Mutations in a minibinder against a Burkholderiales peptidase M16 inactive domain protein

The binder covered the edge and one face of a β-sheet in the target, a peptidase M16 inactive domain protein from Burkholderiales, along with the neighbouring loops. A strand of the 69-residue binder paired with the sheet's edge, and a helix lay across its face. All structures and changes in binding described here were computed, not measured.

Target sequence: MLPTPDKQNAHMAVFLPVPLMDSDPDYAPLTLANHLLGGGGSSRLWVRIREKEGLSYGVYSYLAWNQDERNSPWQAQAIFAPQNRPKVEAAFREEVARALQEGFTATELQEAQRGLISARRLSRAQDARLAAGLASNLRLDRTFAISQQVDDAIAAATLEQVNAALRKYIRPEAFVYGFGGDFKE

Starting binder: GKFEVKMIHFYEDHPSLIYSNIHYVVRMYLKDNYGEDYTEEEIEKMTDKRSKRVFKKTMKKVEKEKKKQ

Here is the predicted structure of the unmutated complex.
């Protein structure tokens, strides 16, 4: 009587060490590259895997923010039906490779700059209100100053800088993949 | 069916990244299947236990592949 157990989702996690901190010149261009690749609803990964192929409920990438040391890992995650794992993995690998080979377009960059800066400004305001009673004023002031400097660098980043950062730091041969789910062989 | 974690690409020098991958996918699987029945604390304890088991098995595989080289 019961239909298939379609509540059973599988997950992909990808991790990559990236030797950057928030004050490095390449950090802002890489933040933009990440946003274009998998950070928003118009990103390459989302459009390919979620919209065009219908393989996943969500696919996202994130660049860590580190203010203390040059260690800002990049990660990607996806949620999908277990039978889609091979196609999700293949599409992910192909789309990352395509972005590395082709780069992004000027139109994509302009849209990403507006969207990412708006999202970061909102997040910073929410964090400031939440953190007001928890952290020292000096550390909080430094954090927001650096974060604003990153916003300014995002706004000023050229397409050449963004494509170069992608190619320099996103290294598919170094990805660590994990897949979890109720898989059938 | 059975739950499993597959690790496709490893660096010998990044066991913490392997563990982080395992922990993430284990946590998401447990939340999907048991999140309505257990507290967040209970889910976290279940995640830790299963993640350590999967990690141990994964690292044994990593060591075997290194010996083949």
């Amino acid at each position: 009587m019961l239909p298939t157990p379609d509540k059973q989702n599988a997950h992909m996690a990808v991790f990559l060490p990236v030797p950057l901190m928030d004050s490095d010149p390449d950090y802002a261009p890489l933040t933009l590259a990440n946003h274009l690749l998998g950070g928003g609803g118009s990103s390459r990964l989302w459009v390919r895997i979620r919209e065009k192929e219908g393989l996943s409920y969500g696919v996202y990438s994130y660049l860590a923010w580190n203010q203390d040391e040059r260690n800002s890992p990049w990660q990607a995650q996806a949620i999908f039906a277990p039978q889609n794992r091979p196609k999700v993995e293949a599409a992910f690998r192909e789309e990352v490779a395509r972005a590395l080979q082709e780069g992004f377009t000027a139109t994509e960059l302009q849209e990403a700059q507006r969207g990412l800066i708006s999202a970061r400004r909102l997040s910073r305001a929410q964090d400031a209100r939440l953190a007001a009673g928890l952290a020292s004023n000096l550390r909080l002031d430094r954090t927001f100053a650096i974060s604003q400097q990153v916003d300014d660098a995002i706004a000023a980043a050229t397409l050449e800088q963004v494509n170069a950062a992608l190619r320099k730091y996103i290294r598919p041969e170094a990805f660590v993949y994990g897949f979890g789910g109720d898989f059938k062989e | 069916g059975k739950f499993e974690v597959k690790m496709i690409h490893f660096y010998e020098d990044h066991p913490s990244l392997i563990y982080s991958n395992i922990h993430y996918v284990v946590r998401m699987y447990l939340k999907d299947n048991y999140g309505e029945d257990y507290t967040e604390e209970e889910i976290e304890k279940m995640t830790d236990k299963r993640s350590k088991r999967v990690f141990k098995k994964t690292m044994k595989k990593v060591e075997k592949e290194k010996k083949k080289q």

Every mutation was in the binder, and each variant was compared with the baseline, the best design up to that point.

1. The first variant combined G1H, K6L, V25K and N33L. Binder Gly1 and Asn33 had grazed target Asp182 and Gln8, Lys6 had paired with the backbone of target Phe179, and Val25 had rested on target His11, Phe179 and Gly180. Predicted affinity fell sharply relative to the baseline, which remained the starting design. No reliable pose emerged, so new contacts could not be read. Burying a charged lysine at position 25 was a plausible cause, though it was not tested alone.

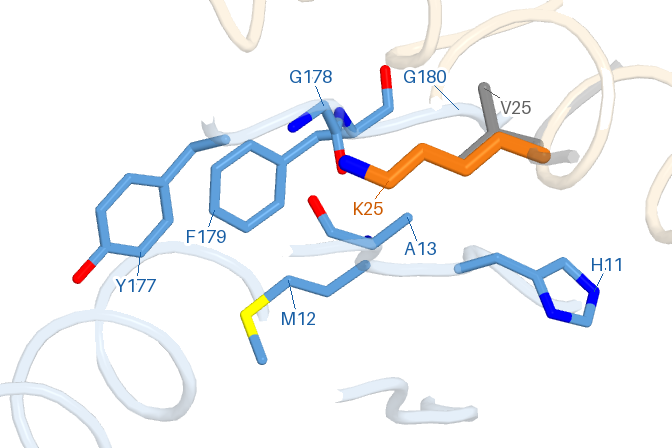
V25K overlaid on the earlier pose near target His11, Phe179 and Gly180, with the old side chain gray, the new one orange and target residues blue. The close-ups each come from a single predicted structure, whose polar contacts are dashed; a bond that most other predictions lack is treated as absent in the text.

2. Y11F, L17Y, Y24T and D32N came together. Binder Tyr11, Tyr24 and Asp32 had hydrogen-bonded to the target's Ala174 backbone, Gln77 and His11, respectively, while Leu17 lay on target Phe15 and Pro17. Set against the baseline, the variant was predicted to bind less well and was dropped. Those hydrogen bonds disappeared, and Asn32 made no lasting contact. Binder Tyr17 bonded to target Asn71, but this apparently did not offset the combined changes.

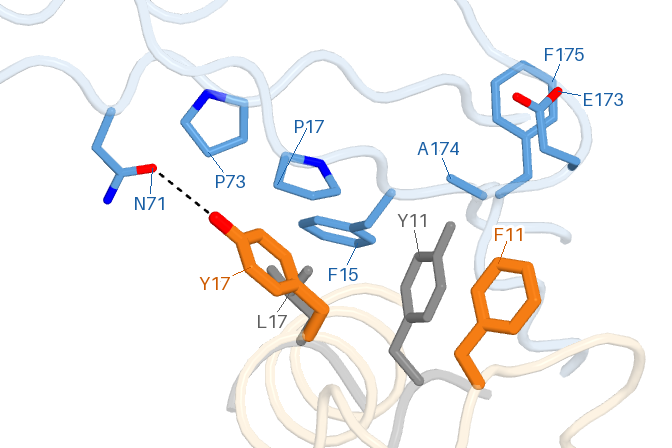
Y11F and L17Y beside target Phe15, Pro17, Asn71 and Ala174.

3. Y24F removed the hydroxyl from a helix residue that had touched target Ala13 and hydrogen-bonded to Gln77. Predicted outcome: essentially no change in affinity, so the baseline stood. Binder Phe24 still met target Ala13 and Gln77 and also reached Phe15, suggesting that the hydroxyl was dispensable.

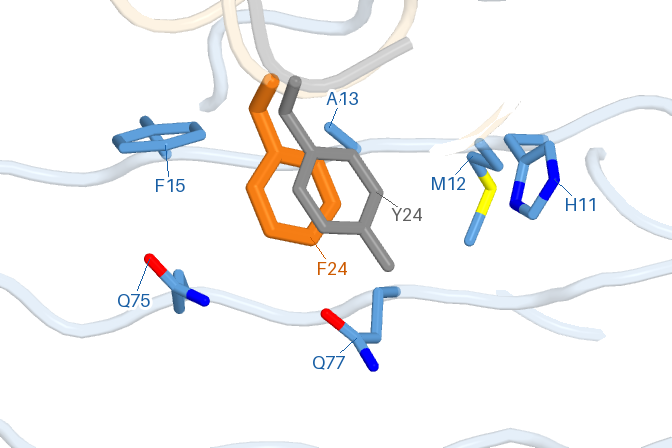
Y24F beside target Ala13, Phe15 and Gln77.

4. E4Q, I8V and V25P altered strand and helix together. Binder Glu4 had paired with target Gly181 near the like-charged Glu185, Ile8 had paired with target Tyr177 and touched Phe179, and Val25 had sat against the sheet. Computed affinity decreased, and the variant was set aside. Binder Gln4 added a bond to the target Phe183 backbone, but Val8 lost the strand pairing and Pro25 shifted toward target Ala13 and Gly178. Proline lacks the amide hydrogen a helix needs, so distortion may have contributed.

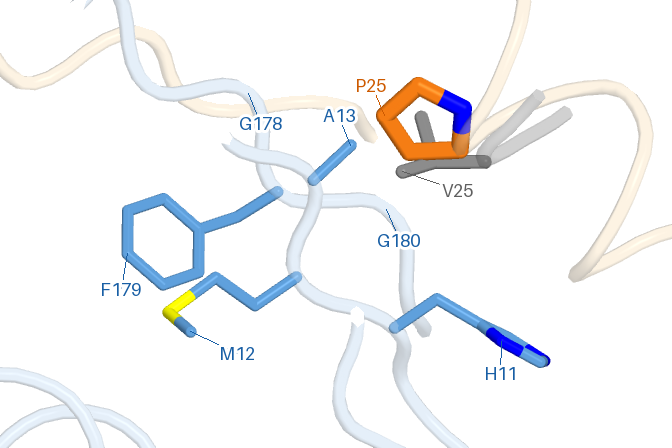
V25P beside target Ala13, Gly178 and Phe179.

5. Y11H changed the loop residue that had leaned on target Ala174 and bonded to its backbone. In predicted binding the variant was indistinguishable from the baseline, which was retained. Binder His11 bonded to the backbone of target Glu173 instead and still touched Ala174, probably an even exchange.

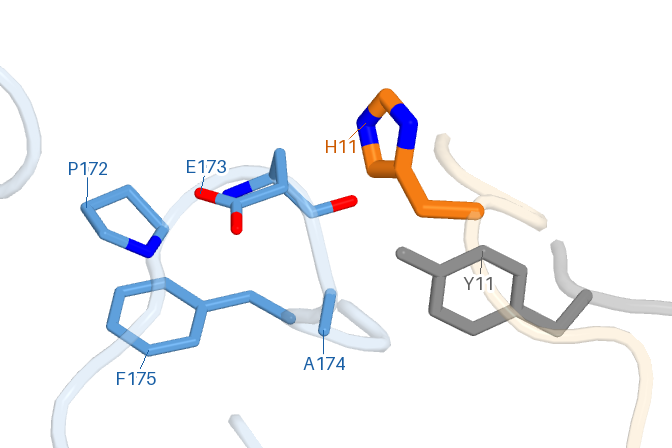
Y11H near target Glu173 and Ala174, with the old binder overlaid on the new pose.

6. M7I and H9N accompanied a repeat of Y24F. Binder Met7 had lain on target Tyr177 and Gly178, His9 had touched target Ala174 and Phe175 and bonded to the Glu173 backbone, and Tyr24 had bonded to target Gln77. The prediction was no real change in affinity, and none was kept. Binder Ile7 only skimmed the sheet, Asn9 bonded to the backbones of target Glu173 and Phe175, and Phe24 kept its packing. Small losses and gains may have cancelled.

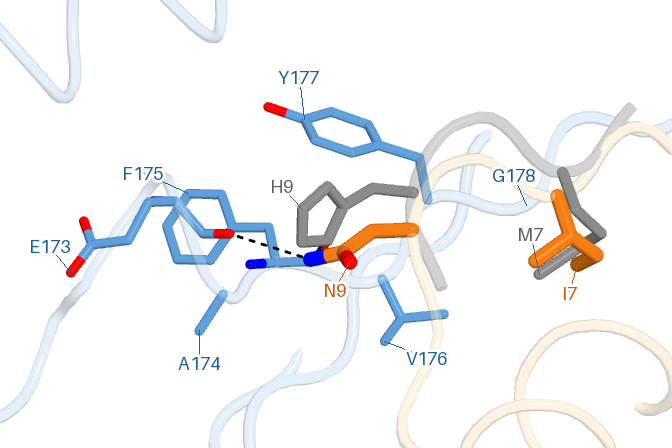
H9N and M7I along the target segment from Glu173 to Gly178.

7. N33Q lengthened a helix side chain that had brushed target Gln8. Modelled affinity was maintained, leaving the baseline in place. Binder Gln33 made the same marginal contact, so the extra methylene appeared to offer little.

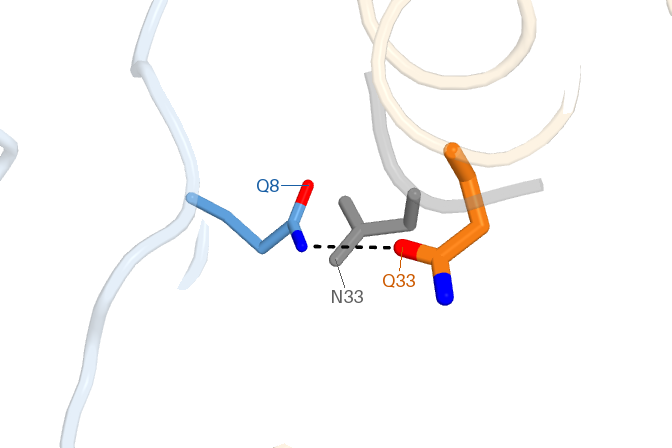
N33Q beside target Gln8.

8. G1D put an acid at the binder's N-terminus, where glycine had made glancing contact with target Asp182. Predicted binding matched that of the baseline, and the mutation was not adopted. Binder Asp1 found no stable partner, consistent with a mobile terminus facing solvent.

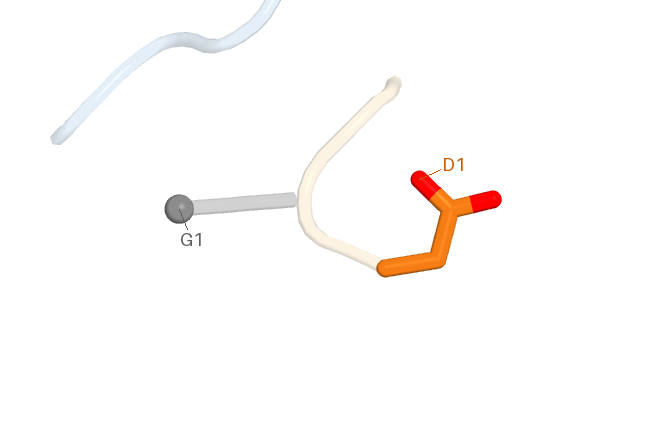
G1D with the old binder overlaid on the new pose and no target residue near enough to draw.

9. K6I replaced a strand lysine that had paired with the target Phe179 backbone and sat near positively charged target Arg85. Predicted outcome: a gain of affinity, making this variant the baseline. Binder Ile6 kept the pairing and packed against target Phe183. Lysine had also reached Phe183 in several neutral variants, so relief of charge repulsion and isoleucine's preference for strands may have mattered more. The similar K6L had been tested only alongside other mutations.

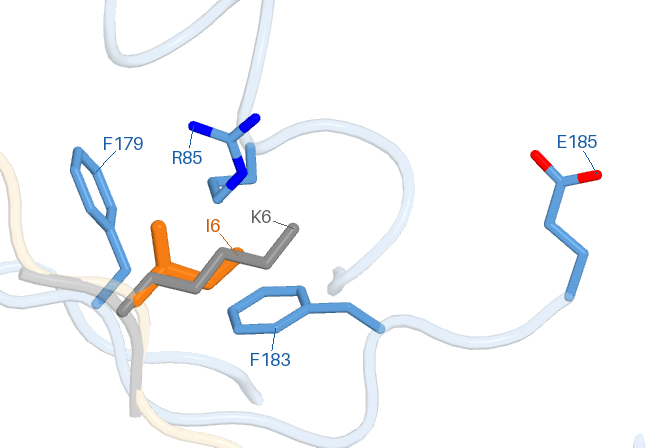
K6I among target Arg85, Phe179 and Phe183.

10. G1Q, K2R and Y24L followed. Binder Gly1 had scarcely reached target Asp182, Lys2 had made a backbone-mediated hydrogen bond to it, and Tyr24 had contacted target Ala13 and Gln77. Expected affinity held level, so the baseline was unchanged. Binder Gln1 touched target Lys184, Arg2 lost the bond, and Leu24 preserved the packing. Position 24 seemed not to require an aromatic ring.

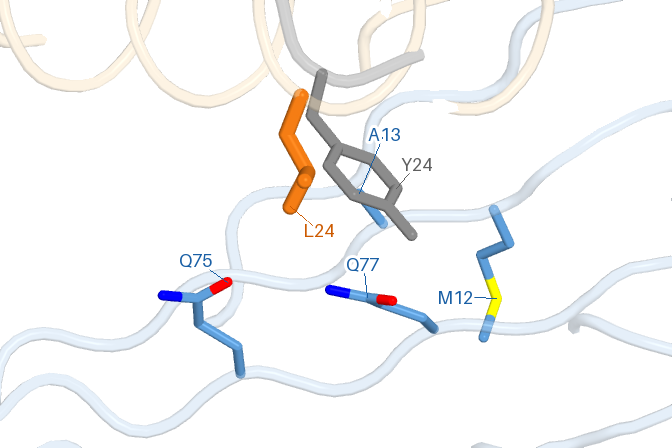
Y24L beside target Ala13, Gln75 and Gln77.

11. M7H, I18L and V25H were combined. Binder Met7 had covered target Tyr177 and Gly178, Ile18 had grazed target Val176, and Val25 had met target His11, Phe179 and Gly180. Predicted binding was inferior to the baseline's, and the variant was discarded. Binder His7 and Leu18 made little or no contact, whereas His25 spread across the sheet and bonded to the backbones of target Gly178 and Gly180. Binder Tyr24 lost its bond to target Gln77. The larger histidine may have crowded the helix, though the packing lost at position 7 was another candidate.

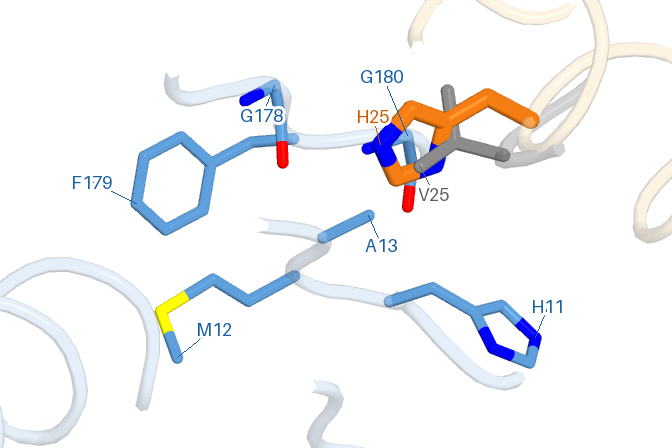
V25H over target His11, Ala13, Gly178 and Gly180.

12. I8F enlarged the strand residue whose backbone paired with target Tyr177. The predicted outcome was a loss of affinity, and the mutation was rejected. Binder Phe8 kept the pairing and pressed on target Glu89, Tyr177 and Phe179. The added contacts did not explain the loss, although a rigid, nonpolar ring may have been a poor neighbour for the glutamate.

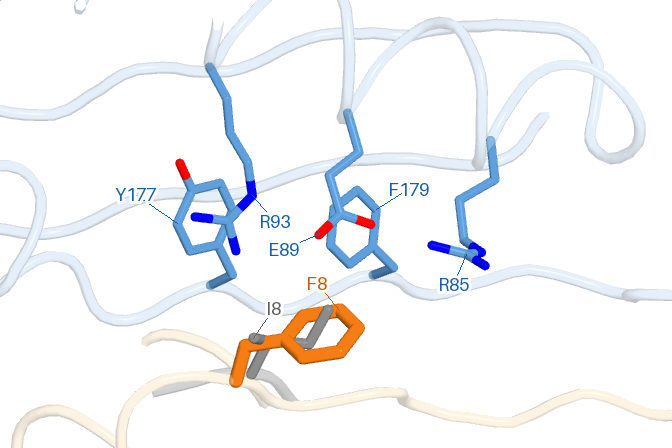
I8F among target Glu89, Tyr177 and Phe179.

13. I8K was joined by N21V and M28L. Binder Ile8 had paired with target Tyr177, Asn21 had bonded to the backbones of target Ala13, Val176 and Gly178, and Met28 had touched target His11. Computed affinity increased, and this variant became the baseline. Binder Lys8 kept the pairing and formed a salt bridge with target Glu89, despite nearby Arg85. Binder Val21 traded hydrogen bonds for hydrophobic contact with target Phe15 and Val176, Leu28 reached target His11 and Gln77, and Asp32 gained a bond to target Asn9. Charge matching and nonpolar packing could both have helped, but their shares were not separable.

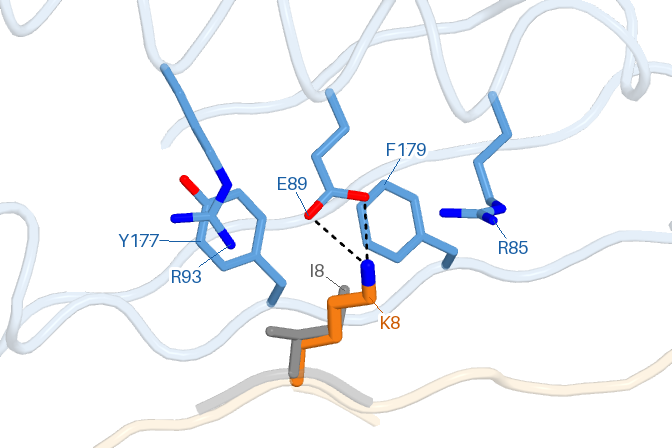
I8K among target Arg85, Glu89 and Tyr177.

14. L17D, N33Q and Y34I all fell in the helix. Binder Leu17 had nestled against target Phe15, Pro17 and Val176, Asn33 had touched target Gln8, and Tyr34 had bonded to that glutamine and touched target Leu2. Predicted binding was far inferior, so the baseline stayed. The binder adopted a different pose, with Asp17 and Ile34 disengaged and Gln33 on target Ala125. N33Q had earlier been neutral, so the likelier causes were an acid facing a hydrophobic patch, the loss of Tyr34, or both.

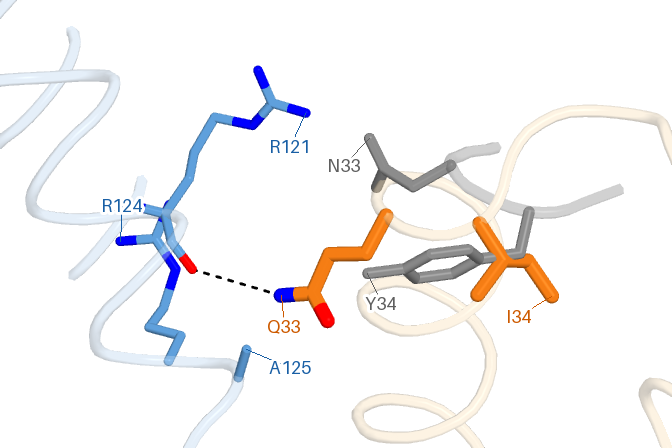
N33Q and Y34I near target Arg121, Arg124 and Ala125, with the old binder overlaid on the new pose.

15. Y24Q replaced the ring that had lain on target Ala13, Phe15 and Gln77 and bonded to Gln77. The prediction was a gain of affinity, and the mutation entered the baseline. Binder Gln24 retained that bond and the packing on target Ala13 and Phe15, while some contacts elsewhere lapsed. A flexible amide may have suited this partly polar spot, but the contacts gave no clear explanation.

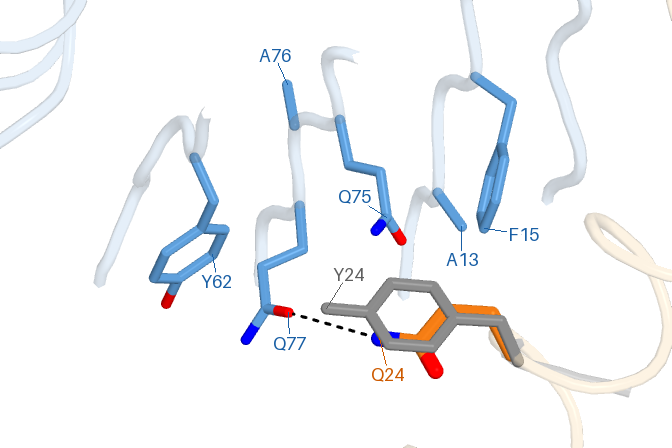
Y24Q beside target Ala13, Phe15 and Gln77.

16. G1S, F3L, E4K and F10P changed the strand and its flanking loops. Binder Gly1 had bonded to target Asp182, Phe3 had covered target Gly180 and Gly181, Glu4 had paired with Gly181 and touched target Phe183, and Phe10 had skimmed target Glu173 and Phe175. Modelled affinity rose, and all four mutations were carried forward. Binder Ser1 touched target Gln8 and Asp182, Leu3 stayed on Gly180, Lys4 kept the glutamate's contacts, and Pro10 settled on target Ala174. Binder Ile6 and Met7 regained packing on the sheet, while Gln24 lost its hydrogen bond. Lysine may have suited nearby target Glu185 and proline may have stiffened the loop, but neither was isolated.

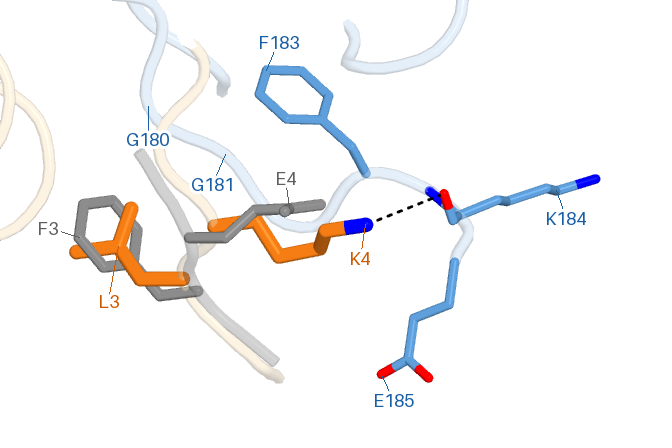
E4K and F3L beside target Gly180, Gly181, Phe183 and Glu185.

17. D37F introduced a ring at a helix position that had no lasting target contact. Predicted binding was indistinguishable from the baseline's, and the mutation was not kept. Binder Phe37 reached target Pro3 and Pro5, but this peripheral packing apparently added little.

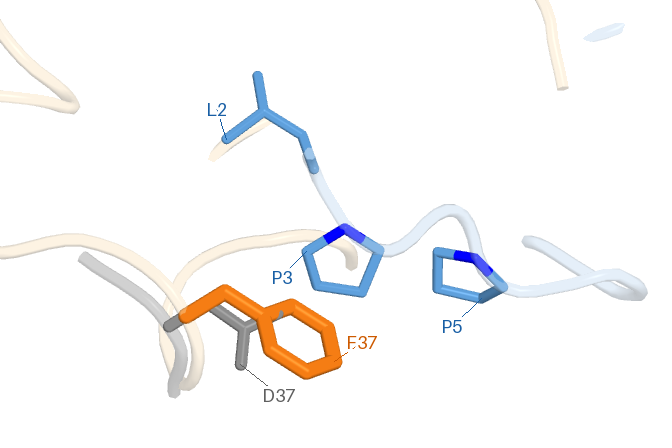
D37F beside target Leu2, Pro3 and Pro5.

The best design was variant 16, carrying G1S, F3L, E4K, K6I, I8K, F10P, N21V, Y24Q and M28L. It had a confidently modelled interface and was predicted to bind far better than the starting design.

Final binder: SKLKVIMKHPYEDHPSLIYSVIHQVVRLYLKDNYGEDYTEEEIEKMTDKRSKRVFKKTMKKVEKEKKKQ

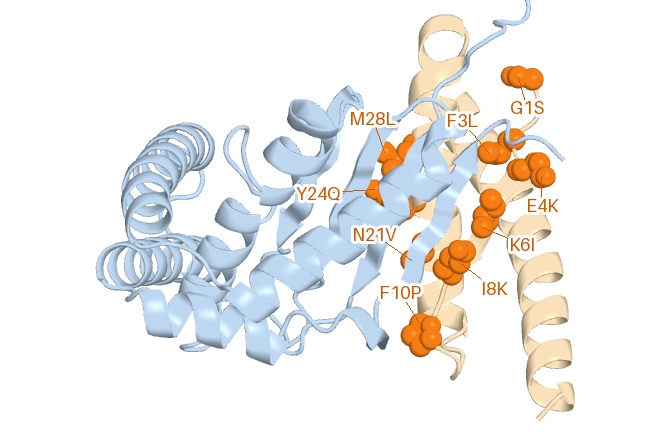
The final complex, with the target pale blue, the binder pale orange and side chains that differ from the start as orange spheres.

The predictions favored a binder strand whose positions 4, 6 and 8 paired with the backbones of target Gly181, Phe179 and Tyr177. Position 6 did better with isoleucine than lysine beside target Arg85 and Phe183. Position 8 accommodated a lysine reaching target Glu89, as part of a combined gain, whereas phenylalanine there was unfavorable.

On the helix, the favored design had compact hydrophobic residues: Leu17 and Val21 on target Phe15 and Val176, Val25 over target Gly178 and Phe179, and Leu28 against target His11. Glutamine was preferred at position 24, and binder Asp32 supplied hydrogen bonds to target Asn9 and His11. Aspartate or tyrosine at position 17 and lysine, proline or histidine at position 25 looked best avoided, although each appeared only in combinations. Single mutations at peripheral positions 1, 11, 33 and 37 made little predicted difference, and extra contacts alone did not ensure a predicted gain.